Q: The target is the type II secretion system protein H from Shewanellaceae, possibly one domain of it. Both the structures and the binding outcomes discussed here are computed predictions, not laboratory measurements.
Target sequence: MVTISIAAILLTVGAPSLNSLYQNTRADSGIKQIHQALYFARSHAISLGQNITVCPKNGSQCNNGKNNWKNGMIVFIDSDRNDVPDTPQSILIHVSAFHDKDIVQFNRAISIKFQPDGTTFGAAGTLTYCPDEADNESSKAVIINFAGRIRYSQDAVITCSTN
Starting binder, a nanobody numbered sequentially along the chain: QVQLQESGGGLVQAGGSLRLSCAASGTTFRLDAMGWYRQAPGKERELVAGITDDGTTDYADSVKSRFTISRDNAKNTVYLQMNSLKPEDTAVYYCAAAAGRRGYADYWGQGTQVTVSS

Folding the sequences together gives this model.
Amino acid sequence: MVTISIAAILLTVGAPSLNSLYQNTRADSGIKQIHQALYFARSHAISLGQNITVCPKNGSQCNNGKNNWKNGMIVFIDSDRNDVPDTPQSILIHVSAFHDKDIVQFNRAISIKFQPDGTTFGAAGTLTYCPDEADNESSKAVIINFAGRIRYSQDAVITCSTN
Amino acid sequence: QVQLQESGGGLVQAGGSLRLSCAASGTTFRLDAMGWYRQAPGKERELVAGITDDGTTDYADSVKSRFTISRDNAKNTVYLQMNSLKPEDTAVYYCAAAAGRRGYADYWGQGTQVTVSS
Repeated sequence: MVTISIAAILLTVGAPSLNSLYQNTRADSGIKQIHQALYFARSHAISLGQNITVCPKNGSQCNNGKNNWKNGMIVFIDSDRNDVPDTPQSILIHVSAFHDKDIVQFNRAISIKFQPDGTTFGAAGTLTYCPDEADNESSKAVIINFAGRIRYSQDAVITCSTN
Repeated sequence: QVQLQESGGGLVQAGGSLRLSCAASGTTFRLDAMGWYRQAPGKERELVAGITDDGTTDYADSVKSRFTISRDNAKNTVYLQMNSLKPEDTAVYYCAAAAGRRGYADYWGQGTQVTVSS
């Protein structure tokens, strides 16, 4: 009789903890992939002397929109800065779609472009990964400034926009 | 098509001030970002300041505290208040803007000369 009651307590406490761990793992993995893609793009813009674009994807094309980043992204050489890869070989990285329940937002409705000097123009902002819901405690973010510096957010509270 | 027109450049003594303006025409909607680059003779163009449509600003370290960027979203106009000018600030200043409404596009002005005499 006592062992059944103890087992019931352990099952109820353990299930919420596992969901939170899974959410944190997805957010940590997702934001690291985002950071790595941005860092790669900036580094190659400088080293190649080329304009490099990072955008939310639909197949091999940009699909710009604040909430479209959950579908993954592409990194490509974009010499004329028109959001169109000239050839399939222009695409340097494909990042696969993130978990379909997750919110991945950039707070600008434009692609992120790195110029040969390493700067961005127009793309200063925050990419935020929110697992499951906009106010999830496991949410993580990357901040990009106009100079092209890419850093993890250290804010105590990180949320996605519901608007 | 979007066109950017700079104004407010000129000659000023060190320690003086100038205010640059850049008006965007040829669009009815707000540009996602506007800002200023500069290029001194024999040097590469560098970012000076940028401002997003929601008011987030960023500055080059060499001009932080001395320059202030602002914008009037209703007029699609960006301003650069340049105080405590130094001879090192001598350059052609270019207005720039970006939009992403129908794919990414950026726009550049023709530039305005700023000369700071010692």

Q: The first variant joins A33V+G35P in CDR1 with D58E in CDR2. In the starting design, A33 packs against target residues G122 and F146, and G35 only grazes F121. D58 packs on N145 and F146 and its side chain hydrogen-bonds to the backbone of F146. Does the variant show enhanced predicted affinity over the incumbent?

A: No, it is predicted to be much diminished, so the starting design stays the incumbent. The model settles on no reliable placement, which leaves no new contacts to read. A likely factor is size: valine and glutamate are each larger than the residue they replace, and proline is both larger and more rigid than glycine. The three swaps came together, so none can be blamed alone.

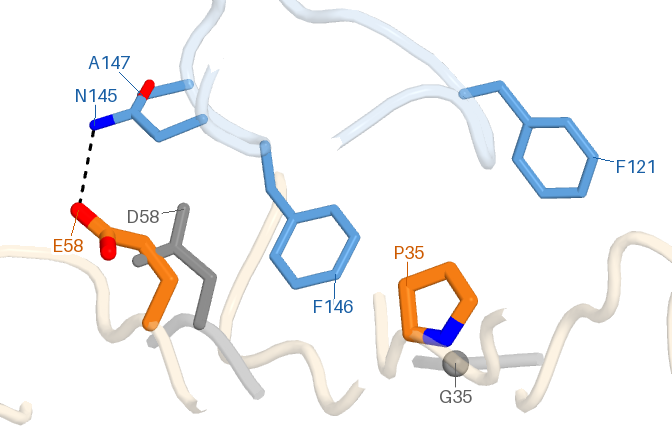
The D58E and G35P swaps near target residues F121, N145, F146 and A147, with the old side chains gray, the new ones orange and the target's residues blue. Throughout, dashed lines are the polar contacts of just the one model drawn; the description keeps to bonds found in a majority of the models.

Q: Next is I51L+G103N+Y104H, with the first swap in CDR2 and the others in CDR3. I51 lightly touches F146, and G103 lightly touches N64 and D83. Y104 does more: it packs on R81 and K113, its backbone hydrogen-bonds to D83, and its side chain hydrogen-bonds to the backbone of F121. What is the effect on predicted binding?

A: Negative. The variant is predicted to be worse than the incumbent, which is kept. Its interface can't be modelled with confidence, so the fate of those contacts is unknown. One plausible cost is at 104, where histidine offers a smaller aromatic surface than tyrosine.

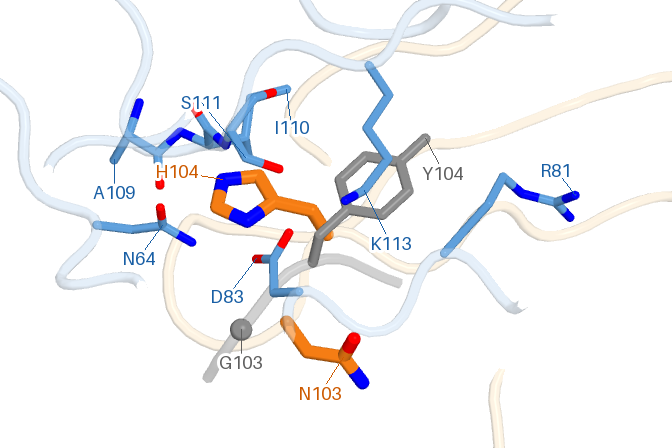
Y104H and G103N, laid onto the earlier design's pose, near target residues N64, R81, D83, A109, I110, S111 and K113.

Q: A33L+A96L puts a leucine in CDR1 and another in CDR3. A33 sits against G122 and F146, while A96 packs on F121. How does this variant compare with the incumbent in predicted affinity?

A: It falls far short of the incumbent in the prediction, and the starting design carries on. No dependable pose emerges. Leucine is greasy enough for a surface with two phenylalanines, so the trouble is more likely its bulk where alanine fits closely. Whether 33 or 96 matters more can't be told from this pair.

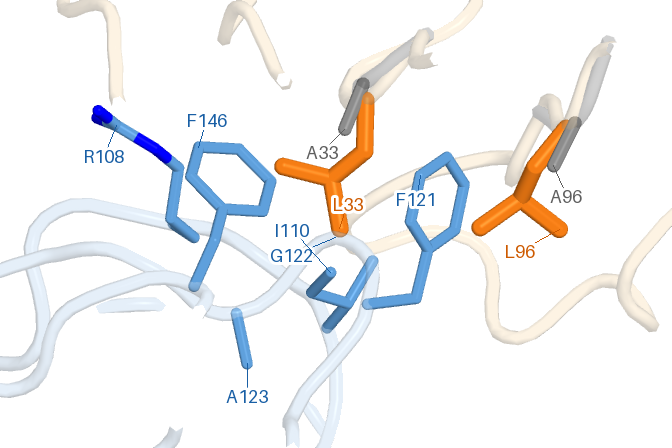
A33L and A96L, laid onto the earlier design's pose, near target residues R108, I110, F121, G122, A123 and F146.

Q: Now A33I+G100K. A33 has the same neighbours, G122 and F146. G100, in CDR3, makes only slight contact with A109 and I110. How does the swap pair look for binding?

A: Poor; predicted binding deteriorates sharply, and the incumbent is unchanged. The model gives no trustworthy arrangement of the interface. Isoleucine again adds bulk at 33, and lysine brings a long, charged chain to a spot beside nonpolar A109 and I110. Either could contribute.

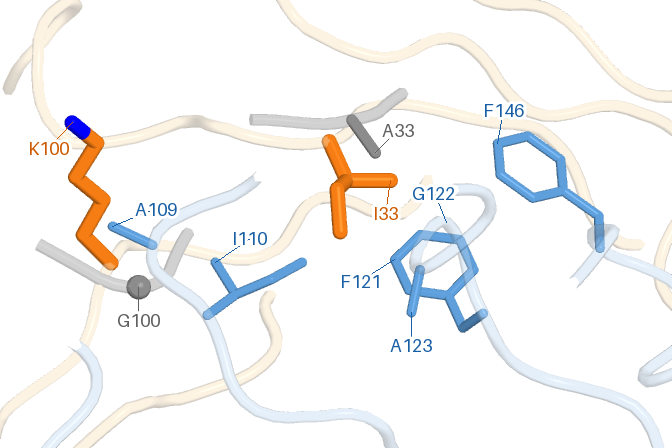
A33I and G100K near target residues A109, I110, F121, G122, A123 and F146.

Q: A33S+D106N changes position 33 again, along with D106 in CDR3. A33 packs on G122 and F146; D106 packs on R81 and forms a salt bridge with it. In which direction does this push predicted binding?

A: Nowhere; it stays about level, so the variant isn't carried forward. S33 now hydrogen-bonds to R108 and still packs on F146, while N106 makes only passing contact with R81 and Q115. Elsewhere, D32 no longer packs on I110, and D54 loses its salt bridge with R108. The new hydrogen bond may offset some of the lost charge pairing. Serine is also close to alanine in size.

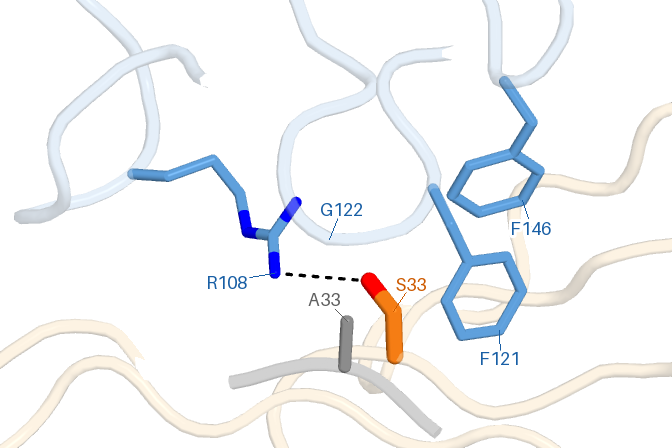
A33S near target residues R108, F121, G122 and F146.

Q: D54Y+G103M+D106E spans CDR2 and CDR3. D54 forms a salt bridge with R108, G103 brushes N64 and D83, and D106 pairs with R81. What does the variant do to predicted binding?

A: It weakens it, and the starting design remains the incumbent. The prediction offers no firm pose to compare. D54Y removes a negative charge that faced the positive R108, which is a reasonable suspect. D106E keeps its charge but is longer, and the separate effects of the three swaps are unresolved.

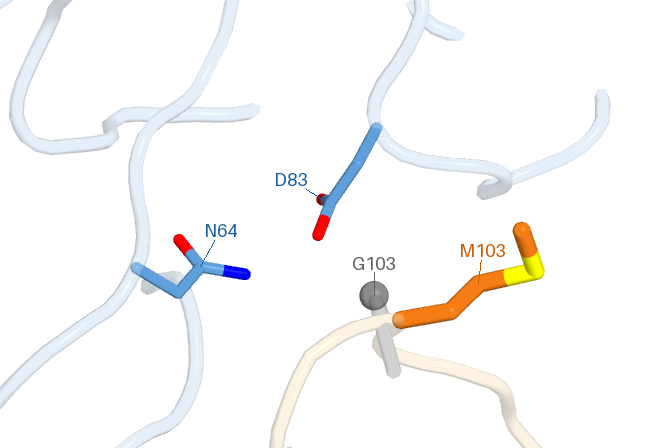
G103M, laid onto the earlier design's pose, near target residues N64 and D83.

Q: T28I+T56D+G103S has one swap in each CDR. T28 has no steady contact with the target, T56 lightly touches R108 and F146, and G103 lightly touches N64 and D83. Is predicted affinity enhanced over the incumbent?

A: No, diminished, and the incumbent stays. The interface isn't resolved well enough to list contacts. An aspartate at 56 could in principle suit R108, but it also places a charge beside the nonpolar ring of F146. That is only a possible reason, since all three swaps were made at once.

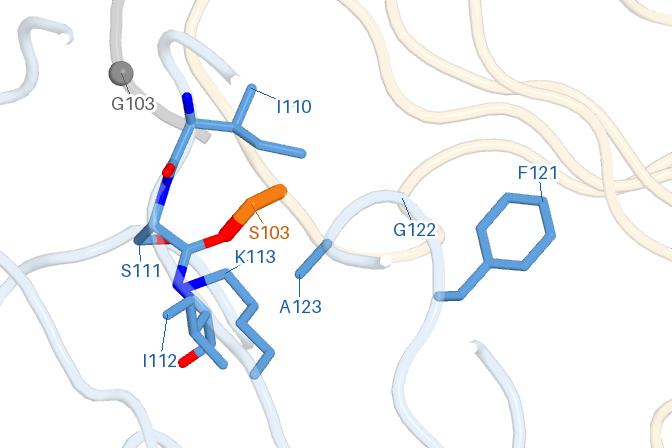
G103S, laid onto the earlier design's pose, near target residues I110, S111, I112, K113, F121, G122 and A123.

Q: A33Y+G50R+Y104A enlarges two positions and shrinks a third. A33 packs on G122 and F146, and G50 in CDR2 barely meets F146. Y104 packs on R81 and K113, with hydrogen bonds from its backbone to D83 and from its side chain to the backbone of F121. What is the effect on predicted binding?

A: Negative, and by a large margin; the incumbent holds. No pose is reliable enough to interpret. Y104A removes the whole aromatic side chain and its hydrogen bond, while tyrosine and arginine add much bulk at 33 and 50. The result fits either kind of damage.

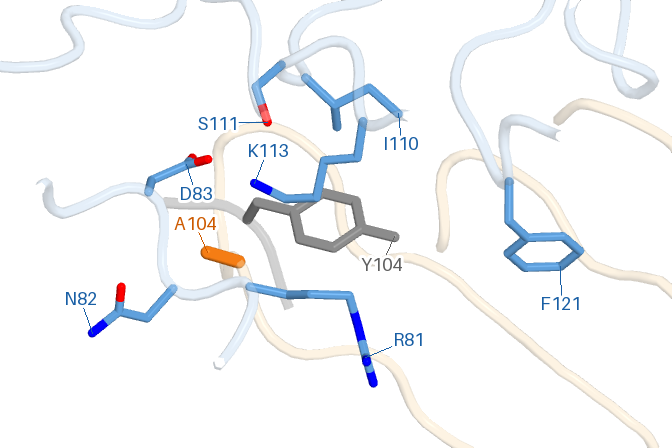
Y104A, laid onto the earlier design's pose, near target residues R81, N82, D83, I110, S111, K113 and F121.

Q: G50V+G100I replaces two glycines, one in CDR2 and one in CDR3. G50 makes slight contact with F146, and G100 with A109 and I110. How does this variant compare with the incumbent in predicted affinity?

A: It falls short, so the starting design is kept. The modelled interface is too uncertain to show where the new side chains go. Valine and isoleucine suit nonpolar neighbours, so polarity is an unlikely culprit. Added size, or lost glycine flexibility, is the likelier one.

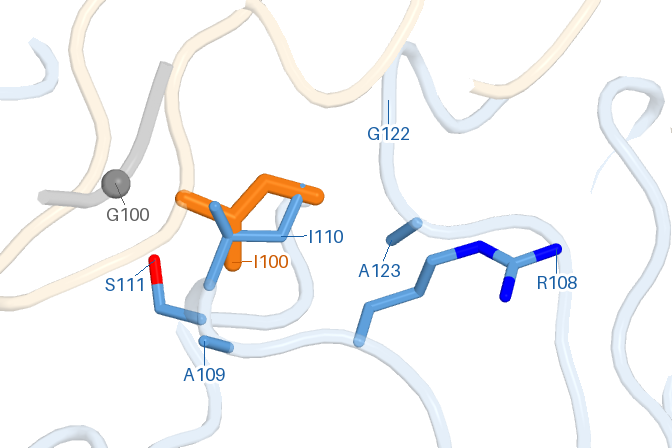
G100I, laid onto the earlier design's pose, near target residues R108, A109, I110, S111, G122 and A123.

Q: G35Q+T56L pairs a CDR1 swap with a CDR2 swap. G35 just touches F121, and T56 just touches R108 and F146. How does it look for binding?

A: Promising: predicted binding improves, and this variant becomes the incumbent, carrying Q35 and L56. The Q35 side chain hydrogen-bonds to the backbone of T120 and G122 and packs on F121 and F146. L56 touches A124 and F146 only lightly. Y104, D106 and W108 also come to pack on F121. Glutamine's mix of polar group and length probably helps, though the pair was never separated.

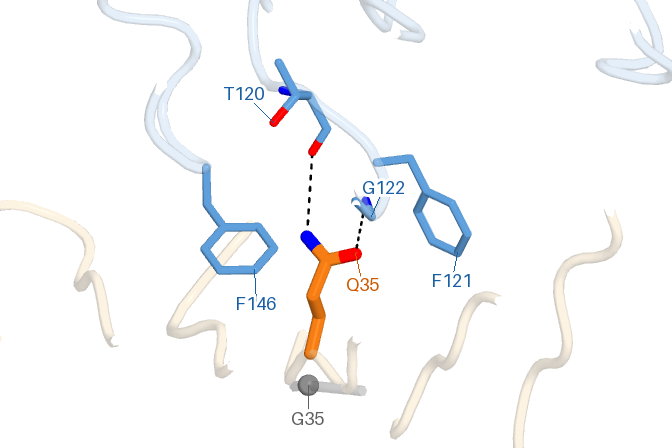
G35Q near target residues T120, F121, G122 and F146.

Q: On that new incumbent, A98G+G103Y changes two CDR3 positions. A98 packs on F121, while G103 now has no steady contact with the target. In which direction does this push predicted binding?

A: Upward, and by a large step. The variant becomes the incumbent, adding G98 and Y103. The backbone of Y103 hydrogen-bonds to R81, its side chain hydrogen-bonds to R108, and it packs on I110, G122 and A123. G98 keeps only a faint touch on F121.

The binder also shifts on the target. A33 moves from G122 and F146 to F121, T52 gains G122, and L56 packs on R108, while Q35 loses its hydrogen bond to the backbone of G122. Tyrosine's large aromatic side chain with a polar hydroxyl plausibly accounts for much of the gain, but A98G may contribute.

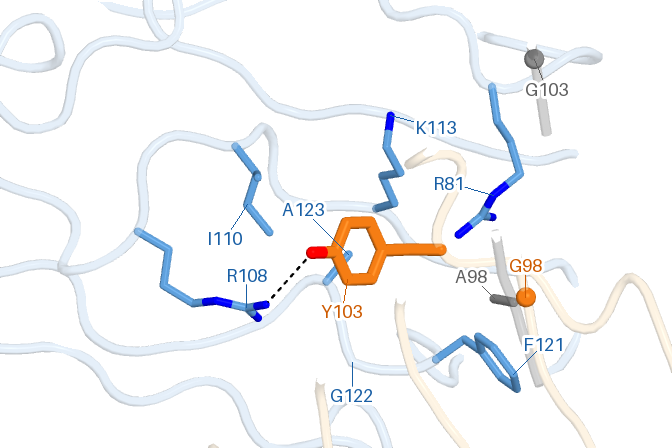
G103Y and A98G, with the old binder laid onto the new pose, near target residues R81, R108, I110, K113, F121, G122 and A123.

Q: D58V+Y104S comes next. D58 packs on F146 and its side chain hydrogen-bonds to that residue's backbone; Y104 now packs on R81 and Q115. What does the variant do to predicted binding?

A: It weakens it greatly, leaving the incumbent in place. The model finds no convincing pose. Valine can't form the side-chain hydrogen bond that D58 makes, and serine is far smaller than tyrosine. Both losses are plausible causes, with no way to divide them.

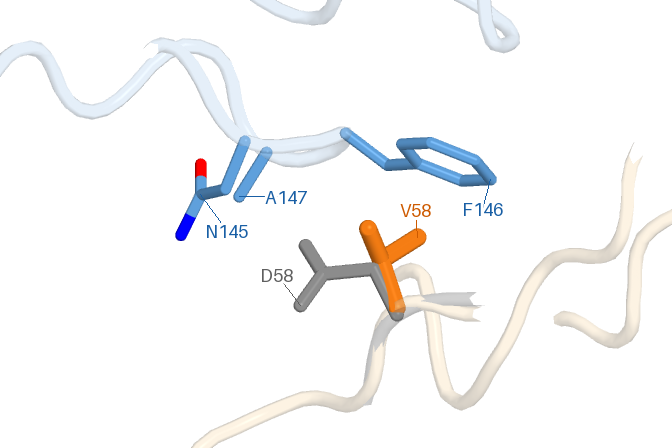
D58V, laid onto the earlier design's pose, near target residues N145, F146 and A147.

Q: Q35G+T57A+A105G trims three side chains, and the first swap restores the starting residue at 35. Q35 and A105 both pack on F121, while T57 in CDR2 makes slight contact with F146. Does the variant show enhanced predicted affinity?

A: No, strongly diminished, so Q35 stays in the incumbent. The new interface can't be read with confidence. Removing side chains from 35 and 105 probably costs packing against F121. The loss agrees with the earlier gain from G35Q+T56L, but doesn't isolate Q35.

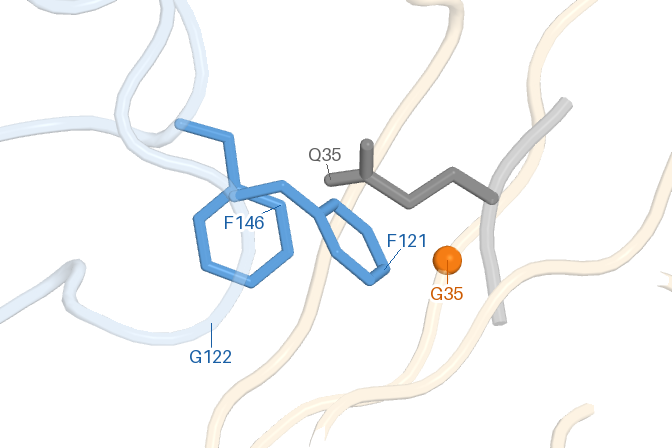
Q35G near target residues F121, G122 and F146.

Q: F29R+R30S+T57K works mostly away from the target. F29 and R30, both in CDR1, have no steady target contact, and T57 only grazes F146. What is the effect on predicted binding?

A: Positive. The variant is predicted to be better and becomes the incumbent, with R29, S30 and K57 carried forward. Yet R29 and S30 still have no steady contact, and K57 only grazes F146 as threonine did. The contacts don't explain this improvement.

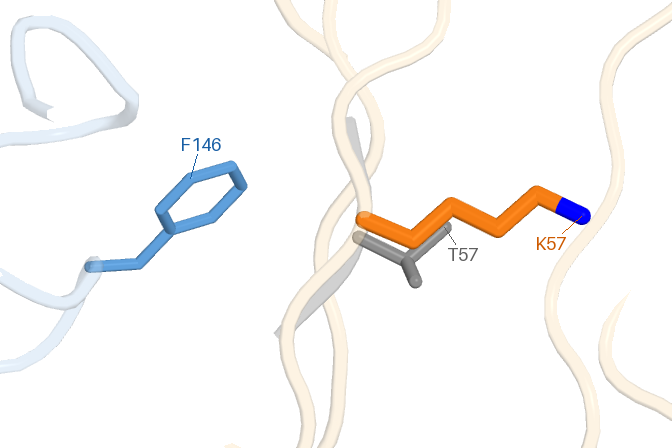
T57K near target residue F146.

Q: I51V+D54F+L56P puts three swaps in CDR2. I51 lightly touches F146, D54 holds a salt bridge with R108, and L56 packs on R108 and F146. How does the variant compare with the incumbent in predicted affinity?

A: It falls far short, and the incumbent is retained. No settled pose is available. Phenylalanine can't replace the charge pairing of D54 with R108, and rigid proline is a poor stand-in for leucine. Those are likely costs, while the small change at 51 is harder to judge.

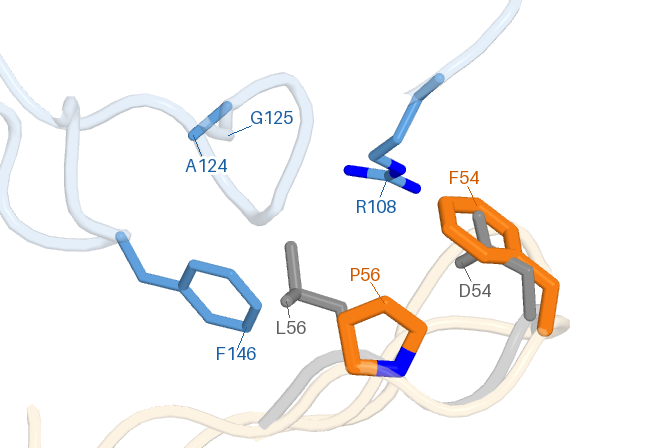
L56P and D54F, laid onto the earlier design's pose, near target residues R108, A124, G125 and F146.

Q: L56G+D58N+R102Q spans CDR2 and CDR3. L56 packs on R108 and F146, D58 packs on F146 and hydrogen-bonds to its backbone, and R102 uses its own backbone to hydrogen-bond to R81. How does it look for binding?

A: Poor; predicted binding deteriorates badly, and the incumbent stands. The model gives no firm view of the altered contacts. Glycine removes the nonpolar side chain at 56, a probable loss beside F146. Asparagine is uncharged but can still hydrogen-bond, so D58N is harder to interpret.

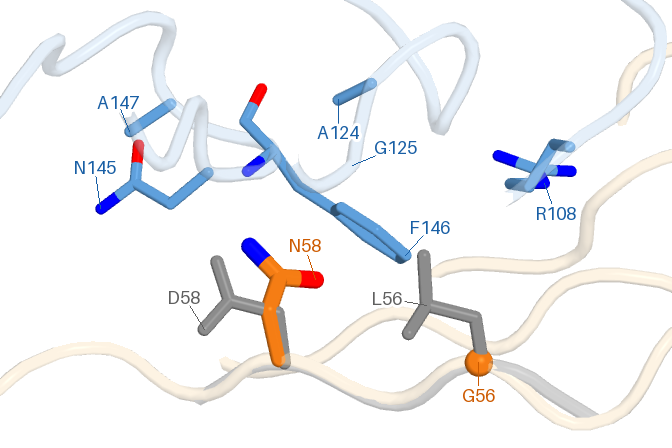
D58N and L56G, laid onto the earlier design's pose, near target residues R108, A124, G125, N145, F146 and A147.

Q: D54K+Y103L touches CDR2 and CDR3. D54 forms its salt bridge with R108. Y103 hydrogen-bonds to R81 through its backbone and to R108 through its side chain, and packs on I110, G122 and A123. In which direction does this push predicted binding?

A: Downward, by a wide margin, so the incumbent is unchanged. Its interface has no dependable model. Lysine would set a positive charge near positive R108, and leucine lacks tyrosine's ring and hydroxyl. Both changes plausibly hurt.

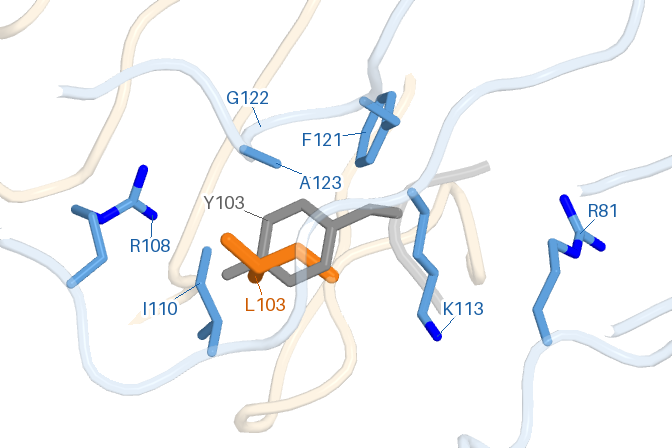
Y103L near target residues R81, R108, I110, K113, F121, G122 and A123.

Q: Which design finishes as the overall best?

A: The one that carries F29R+R30S+G35Q+T56L+T57K+A98G+G103Y relative to the start. It is predicted to bind far better than the starting design, with a confidently modelled interface.
Final binder sequence: QVQLQESGGGLVQAGGSLRLSCAASGTTRSLDAMQWYRQAPGKERELVAGITDDGLKDYADSVKSRFTISRDNAKNTVYLQMNSLKPEDTAVYYCAAGAGRRYYADYWGQGTQVTVSS

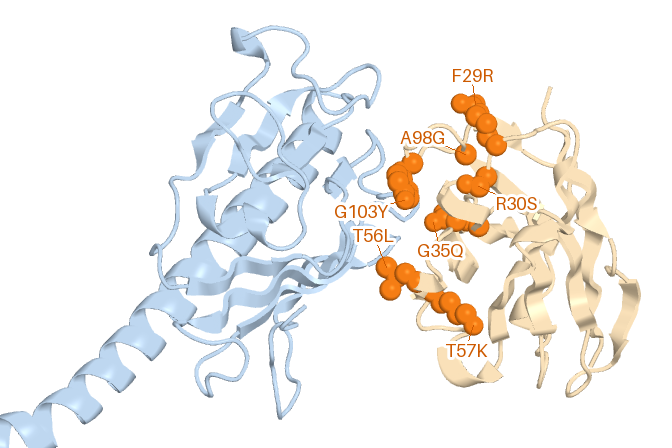
The whole final complex, with the target pale blue, the binder pale orange and the side chains that differ from the start shown as orange spheres.

Q: What does this target want from a binder?

A: The predictions favor a binder that meets two exposed aromatics, F121 and F146, and satisfies the positive charges of R108 and R81. At 103, a tyrosine looks best: asparagine, methionine, serine and leucine all appear in losing variants. At 104, keep tyrosine, since histidine, alanine and serine all accompany losses. At 35, glutamine is favored over glycine in both directions tested, though always alongside other swaps.

In CDR2, D54 suits R108, and tyrosine, phenylalanine and lysine there all come with weaker predictions. The salt bridge may not be indispensable, because A33S+D106N loses it and still holds level. D58 is best left alone, as glutamate, valine and asparagine all fare badly in combination. At 56, a nonpolar leucine is favored over proline or glycine.

Keep 33 small: serine holds level, while valine, leucine, isoleucine and tyrosine all sit in much weaker variants. Avoid bulk at 50, 96 and 100 too, though that evidence is thinner and never isolated. The gain from F29R+R30S+T57K is worth keeping, but its cause remains open.